Design review of a minibinder against dTDP-4-dehydrorhamnose 3,5-epimerase

A phenylalanine on an edge strand marks this site on dTDP-4-dehydrorhamnose 3,5-epimerase from Chloroflexota, offering its backbone for strand pairing and its ring for packing. The starting design is an 83-residue minibinder. Every structure and outcome here is a computed prediction, not a laboratory measurement.

Target sequence: MNRSDSQAGVLRGLHYHHHQVDYWYVIQGSMRAGLADIRPESATYLAQQVIDINEDNRIGLFIPIGVAHGFFALTEVSLMYVVDNYYDGTDEHGVAWNDPQLNVNWGIENPIISKRDMGNPFLKDIPPENLGAVK

Starting binder sequence: RTLEEVLKDVFGPNAKEIIKYIKEKAKESGLKLRARRSESGPVAIFKWEPEEDADLTEEEIEEIIEEIAEDAFELMRELEELQ

Modelled complex:
């Protein structure tokens, strides 16, 4: 089982893939999933959403290729993730969690963020050929 | 966007067959599955509920869900190779 454990207050993302579909399910704790469609040819381009997922509601998310995704740990959280491909570190792309154009409604203050995720570019600075595609 | 359109973004051209597979495997394992489109967003939301008579632990439910997702992705790849 592929599993990720995070302390409360951690934010990870936003991440997207060109060749990977993700499935997310919360085993323990609670998190707020943040999602943004950065596929320019998508009917929902620039749409954003937050969804609270916890051990009690048994909700899973299938995340399409090219959809930016991340989470904020509302508690200590254990996330099960299933992917449709082998891990490829070269297919791990990012966009800023606080991008002003996407404007994901996290509803949080002072998240704990890795140096890598703090370095994610704003959407305007990502070349169009590096954004997501609708399959 | 309809639920079918969102599921096609996830599973590709064979989404209908893959969703049918997921629902059948859930039922065989003692789980009910409800899939819906997120109201304004780009993802499909799957809610899993044990059937009333199912004698499943939370750990067993988690293992079943993981296996179904893995098998659904494998089926997706197999069907795409035939096309």

That phenylalanine is the target's Phe62. Binder Ala44, Phe46 and Trp48, on strand 2, form backbone hydrogen bonds with target Phe62, Gly60 and Arg58. The binder's helix 3 lies across the target sheet around Tyr23 and Val82, and the loop leading into strand 2 meets target Leu35, Asp37 and Gln49. All mutations are in the binder, and each mutant is built on and compared with the incumbent, the best design so far.

K47E+P50I changes two residues of strand 2: Lys47, which hydrogen-bonds to the backbone of target Asn57, and Pro50, which rests against target Arg58. The pair is predicted to be neutral for binding and is not kept. Glu47 only grazes target Arg58 and Ile59, while Ile50 preserves the packing, so the lysine's hydrogen bond appears dispensable.

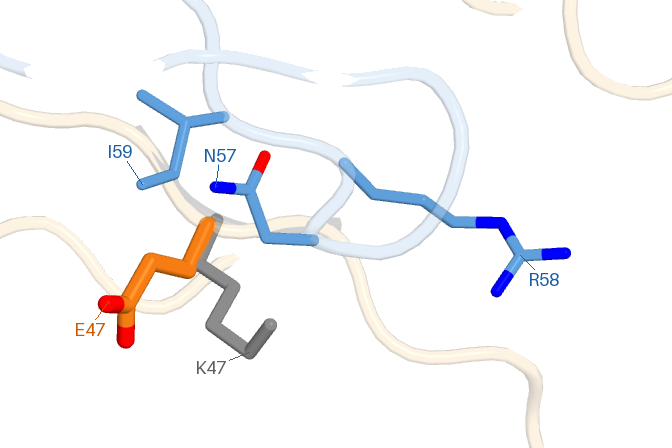
K47E beside target Asn57, Arg58 and Ile59, with the old side chain gray, the new one orange and target residues blue. The close-ups each come from a single predicted structure, whose polar contacts are dashed; the text goes by what most predictions agree on, which may be fewer bonds.

Consider E66Q, at a helix 3 glutamate lying against target Met1 and Met80. Relative to the incumbent, predicted affinity is neither raised nor lowered. Gln66 keeps both contacts, and binder Glu70 settles against target Val82. The negative charge seems unnecessary beside these methionines.

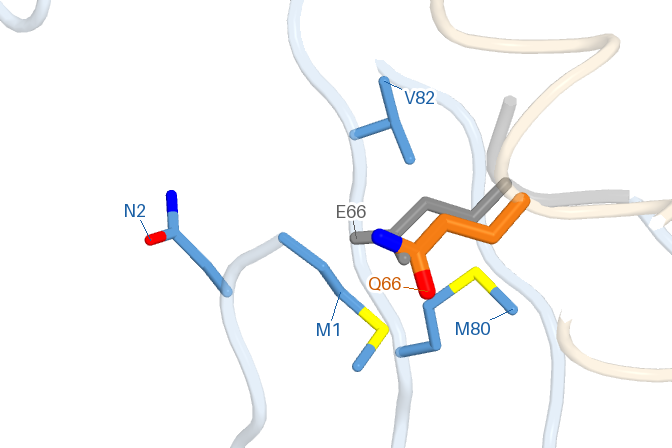
E66Q with target Met1, Asn2, Met80 and Val82.

E66D shortens the same glutamate beside target Met1 and Met80. When it is modeled, the complex is essentially unaffected. Asp66 still reaches both methionines and binder Glu70 again meets target Val82, which suggests some latitude in length as well.

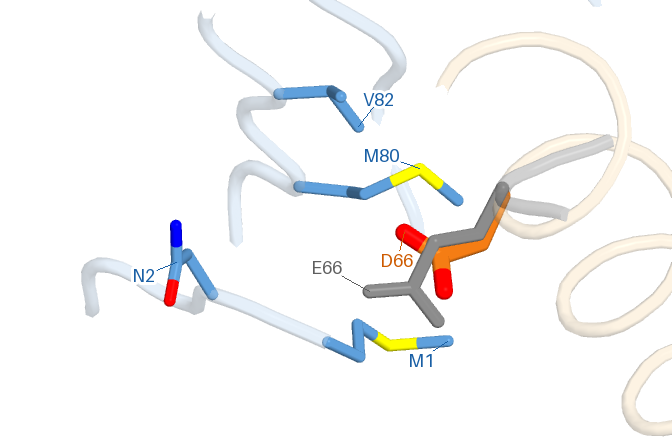
E66D with target Met1, Asn2, Met80 and Val82.

E39Y+E66V replaces that glutamate again, along with Glu39, a loop residue that brushes target Gln49. The mutant's predicted grip loosens, and it is discarded. Tyr39 finds no lasting partner, Val66 keeps the methionine contacts, and binder Glu70 gains a hydrogen bond to the backbone of target Met1. The contacts do not explain the loss. Valine is a poor helix former, but either mutation could be responsible.

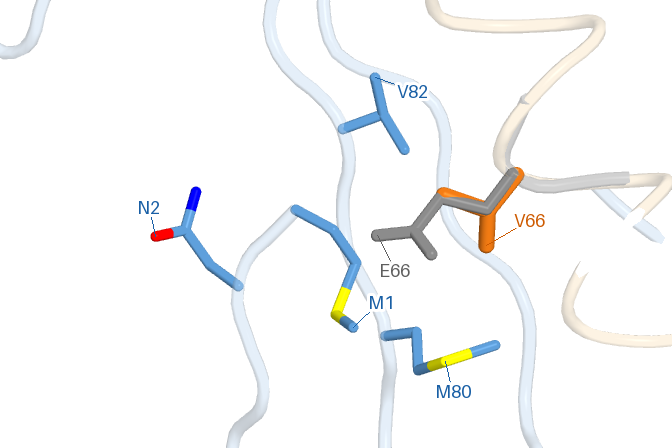
E66V near target Met1, Met80 and Val82.

E70Q+M76F alters helix 3, where Glu70 skims target Val82 and Met76 leans on target Asp84. The combination is computed to be neutral for binding. Gln70 remains peripheral, and Phe76 makes only glancing contact with target Val21 and Asp84, so the ring apparently finds no pocket to fill.

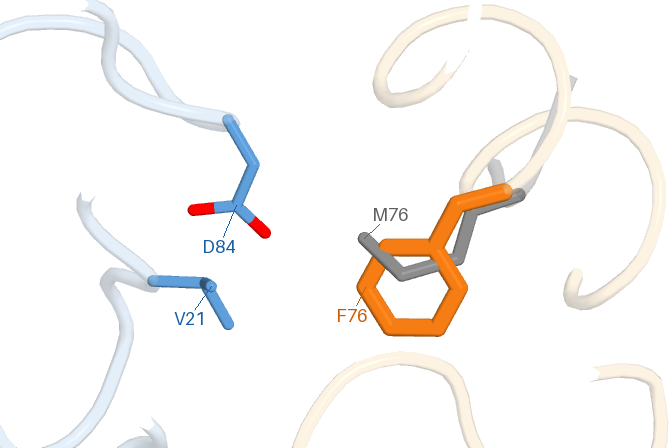
M76F beside target Val21 and Asp84.

Consider V43Y+F73K. In the binder loop, Val43 touches target Leu35 and Ile63, while Phe73 on helix 3 sits among target Val21, Tyr23, Phe62, Val82, Val83 and Asp84. Predicted affinity is lowered, and the incumbent stands. Tyr43 touches target Leu35 and hydrogen-bonds to Gln49. Lys73 bonds to the backbone of target Val21 and Val82 but loses Tyr23 and Phe62, and contacts shift elsewhere too. New hydrogen bonds probably do not repay putting a charge in a largely nonpolar patch, although the tyrosine may share the blame.

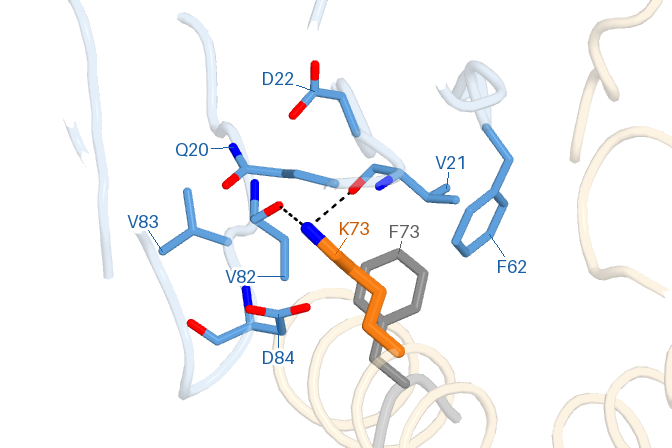
F73K among target Val21, Phe62, Val82, Val83 and Asp84.

A69V enlarges a helix 3 alanine that faces target Tyr23 and Val82. When it is modeled, the complex is stabilized, and this mutant becomes the incumbent. Val69 keeps both contacts and also reaches target Phe62. Its added methyl groups likely fill a nonpolar gap, burying enough surface to outweigh valine's weak preference for helices.

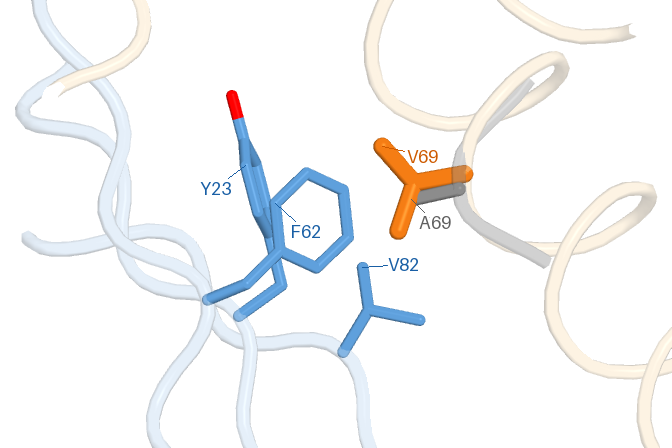
A69V with target Tyr23, Phe62 and Val82.

E58Q removes the charge from a helix 3 glutamate that forms a salt bridge with target Arg58. The predicted grip neither tightens nor loosens, so the A69V design remains the incumbent. Gln58 loses the bridge and merely brushes target Glu55. The ion pair may be worth little because water competes for both partners.

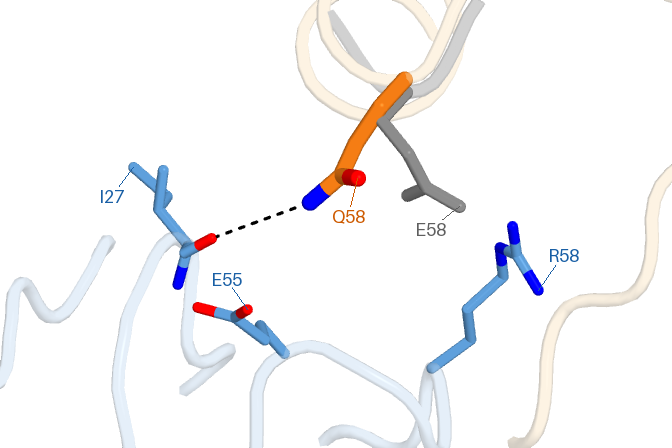
E58Q near target Ile27, Glu55 and Arg58.

I61Q+E66D changes Ile61 on helix 3, in faint contact with target Tyr25 and Arg58, and again shortens the glutamate beside target Met1 and Met80. The pair is neutral for predicted binding. Asp66 keeps its contacts and Gln61 hydrogen-bonds to target Arg58, but binder Pro50 comes away from that arginine, perhaps an even trade.

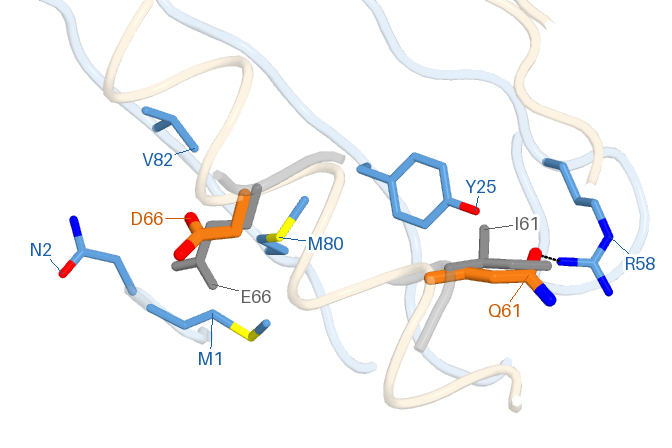
I61Q+E66D with target Met1, Tyr25, Arg58 and Met80.

Consider I22T, at a helix 2 isoleucine that only just reaches target Phe62. Expected affinity stays about level with the incumbent's. Thr22 has no persistent target contact, and binder Ile45 parts from target Ile51. Neither contact seems to bear much load.

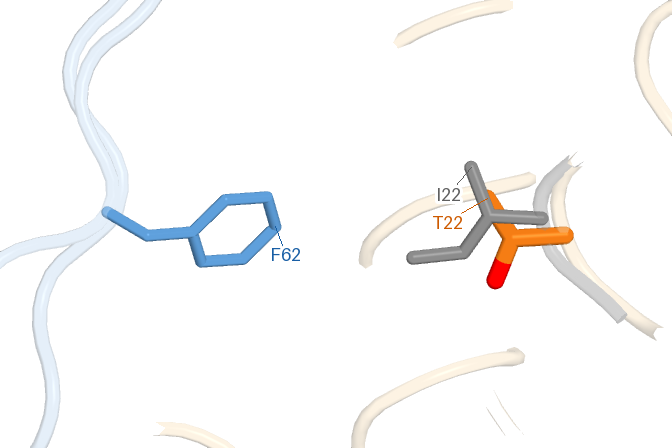
I22T and target Phe62.

F46I replaces a strand 2 phenylalanine that pairs through its backbone with target Gly60 and lies against target Phe62. The modeled complex is about as stable as before. Ile46 keeps both interactions. Elsewhere, binder Leu7 meets target Phe62, binder Val10 gains a backbone hydrogen bond to target Lys135, and binder Arg1 leaves target Arg39 and Thr44. An aromatic ring appears optional at this position.

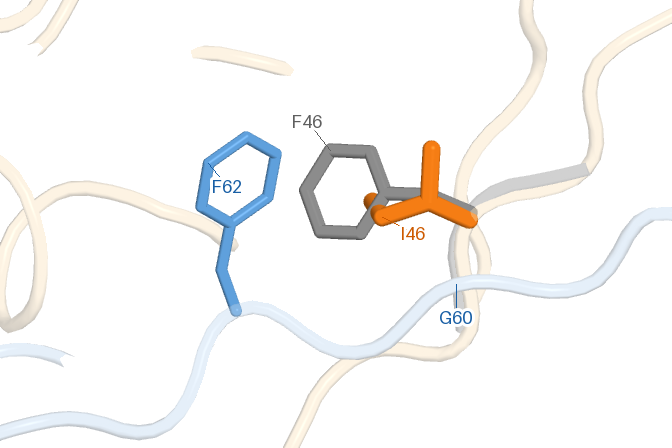
F46I beside target Gly60 and Phe62.

E62M+E80A removes two helix 3 glutamates: Glu62, which touches target Ile27, and Glu80, which forms a salt bridge with target Lys135. The computed grip hardly changes. Met62 spreads over target Met1, Tyr25 and Ile27, while binder Trp48 loses its contact with that tyrosine and Ala80 has no steady partner. Gains and losses may cancel, or each may be small.

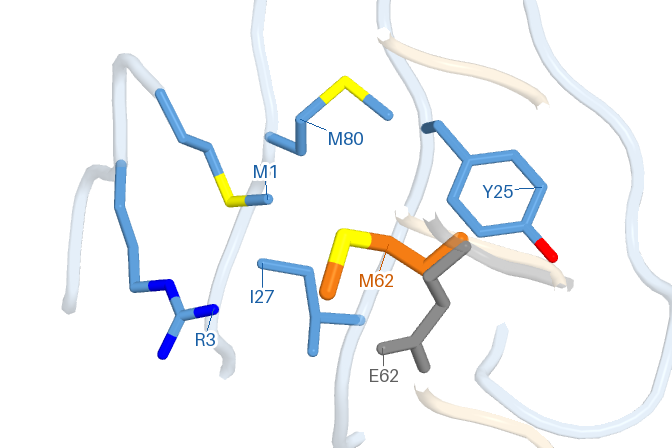
E62M among target Met1, Tyr25 and Ile27.

I45V trims a strand 2 isoleucine resting on target Ile51 and Ile59. It is predicted to be neutral for binding. Val45 touches target Ile59 and Leu61, and binder Trp48 again loses target Tyr25. Both side chains are nonpolar, branched and suited to strands, which probably makes them interchangeable here.

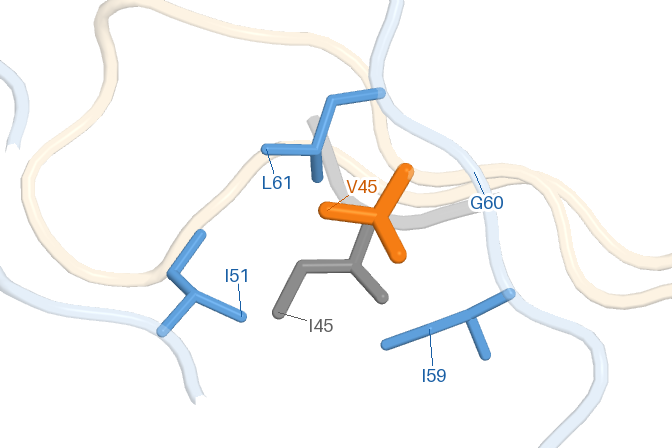
I45V with target Ile51, Ile59 and Leu61.

Consider V69K+F73M. These residues sit a turn apart on helix 3 and share target Tyr23, Phe62 and Val82, with Phe73 also reaching target Val21, Val83 and Asp84. Predicted affinity is sharply lowered, and the mutant is rejected. The binder can no longer be placed reliably, so its new contacts are unknown. Burying a lysine's charge in the nonpolar center is a plausible cause, but its effect cannot be separated from the loss of the ring.

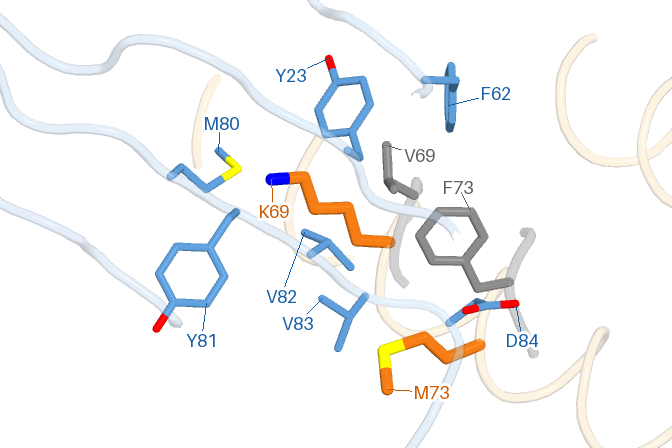
V69K+F73M laid onto the earlier design's pose, with target Tyr23, Phe62, Val82 and Asp84.

E70V+F73Y replaces Glu70, at the fringe of target Val82, and adds a hydroxyl to the ring that spans the target patch from Tyr23 and Phe62 to Asp84. When the pair is modeled, the complex is largely unaffected. Val70 stays marginal, and Tyr73 keeps the phenylalanine's contacts except target Tyr23. Retaining a broad, flat ring likely accounts for the tolerance.

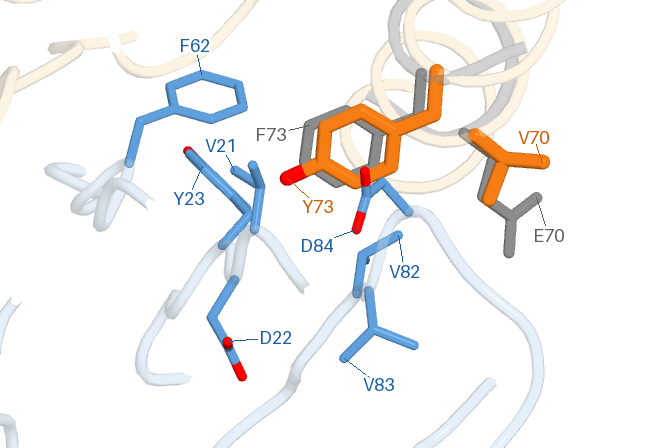
E70V+F73Y with target Val21, Tyr23, Phe62, Val82 and Asp84.

F73I changes only that phenylalanine, on the same target patch. The predicted grip loosens, and Phe73 is retained. Ile73 touches just target Phe62 and Asp84, and binder Met76 and Arg77 both lose their hold on that aspartate. New contacts from binder Gly41, Phe46 and Glu70 do not make up the difference. Nonpolar character alone seems insufficient: the ring's reach probably covers the patch and helps seat the next turn of the helix.

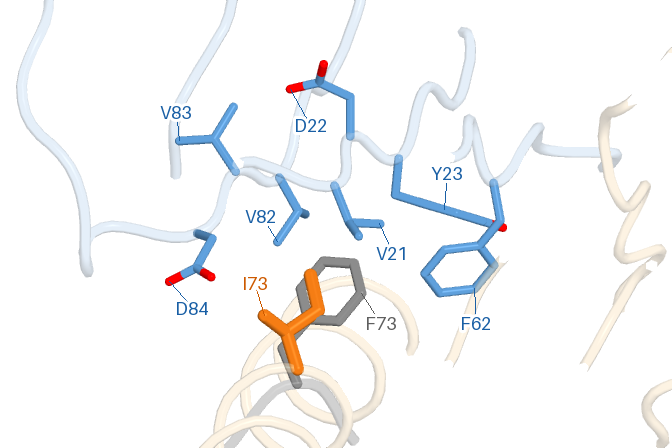
F73I with target Val21, Tyr23, Phe62, Val82 and Asp84.

F46M+E80N changes the strand residue that meets target Gly60 and Phe62, together with the glutamate paired with target Lys135. The combination is unfavorable for predicted binding and is dropped. Met46 keeps the backbone bond and the packing, while Asn80 loses the salt bridge. That bridge also disappears in E62M+E80A without a net penalty, so the contacts give no clear explanation. A flexible methionine may support the strand less well than phenylalanine or isoleucine, but neither mutation is tested alone.

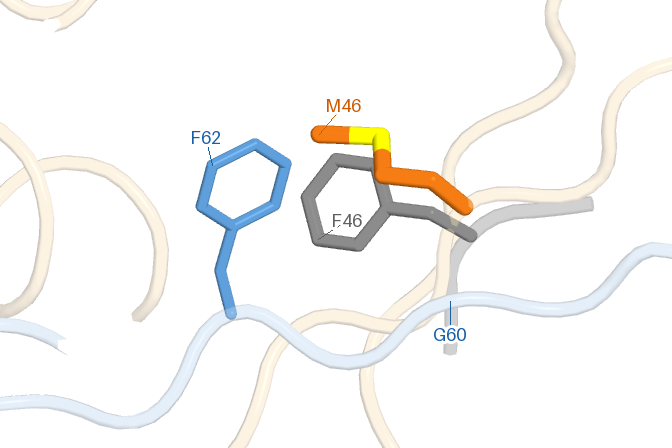
F46M beside target Gly60 and Phe62.

Consider P42I+E70R. In the incumbent, loop residue Pro42 touches target Asp37, Gln49 and Val67, and Glu70 skims target Val82. Predicted affinity is raised, and both mutations join A69V in the new incumbent. Ile42 keeps target Asp37 and Val67 and exchanges Gln49 for Ala36, Ala47 and Gln48. Binder Ser40 gains a hydrogen bond to target Gln49, while binder Ile45 loses target Ile51. Since Arg70 remains peripheral, broader loop packing is the likelier source of the gain, though no mutant isolates it.

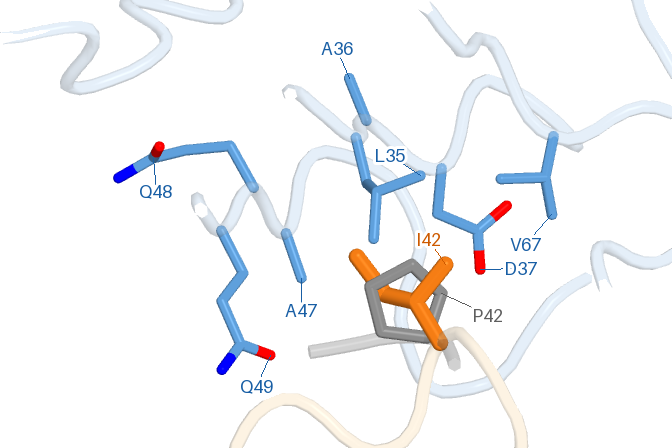
P42I among target Ala36, Asp37, Ala47, Gln48, Gln49 and Val67.

V43Y+P50Q replaces the loop valine against target Leu35 and Ile63 and the proline against target Arg58. When it is modeled, the complex is destabilized, and the incumbent holds. Tyr43 touches target Leu35, Gln49, Ile51 and Leu61 but leaves Ile63, and Gln50 scarcely reaches the arginine. Binder Ser38 loses its hydrogen bond to target Gln49, and binder Ile42 loses target Ala36. Both mutants carrying V43Y fare worse and lose that Ser38 bond, suggesting that the bulky ring displaces the loop, although each has a second mutation.

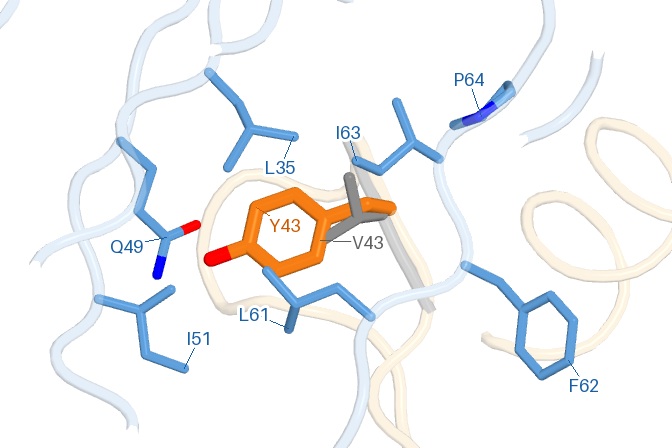
V43Y among target Leu35, Gln49, Ile51, Leu61 and Ile63.

The best design overall is A69V+P42I+E70R. It is predicted to bind far better than the starting design, and its interface is modeled with confidence.

Final binder sequence: RTLEEVLKDVFGPNAKEIIKYIKEKAKESGLKLRARRSESGIVAIFKWEPEEDADLTEEEIEEIIEEIVRDAFELMRELEELQ

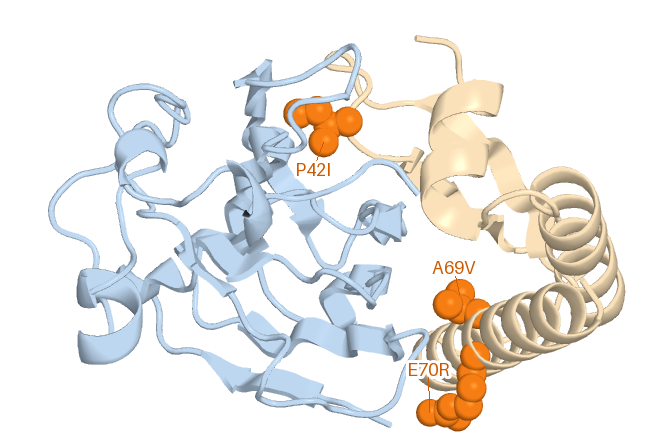
The whole final complex, with the target pale blue, the binder pale orange and the side chains from P42I, A69V and E70R as orange spheres.

The predictions favor a binder that pairs a strand with target Arg58, Gly60 and Phe62 and covers the adjacent sheet with well-fitted nonpolar side chains. Over target Tyr23, Phe62 and Val82, they prefer valine to alanine at binder position 69 and call for an aromatic ring at 73, either phenylalanine or, apparently, tyrosine. In the binder loop they favor isoleucine at 42, seen only together with Arg70, and a compact valine at 43. Along the strand, isoleucine or valine serves at 45, and phenylalanine or isoleucine at 46.

The binder's rim is more forgiving: changes of charge at 47, 58, 66 and 70 can leave predicted binding about the same, and extra hydrogen bonds are no assurance of a gain. The clearest substitution to avoid is isoleucine in place of the ring at 73. On the less certain evidence of paired mutations, the predictions also argue against lysine at 69 or 73, tyrosine at 43, and the combinations E39Y+E66V and F46M+E80N.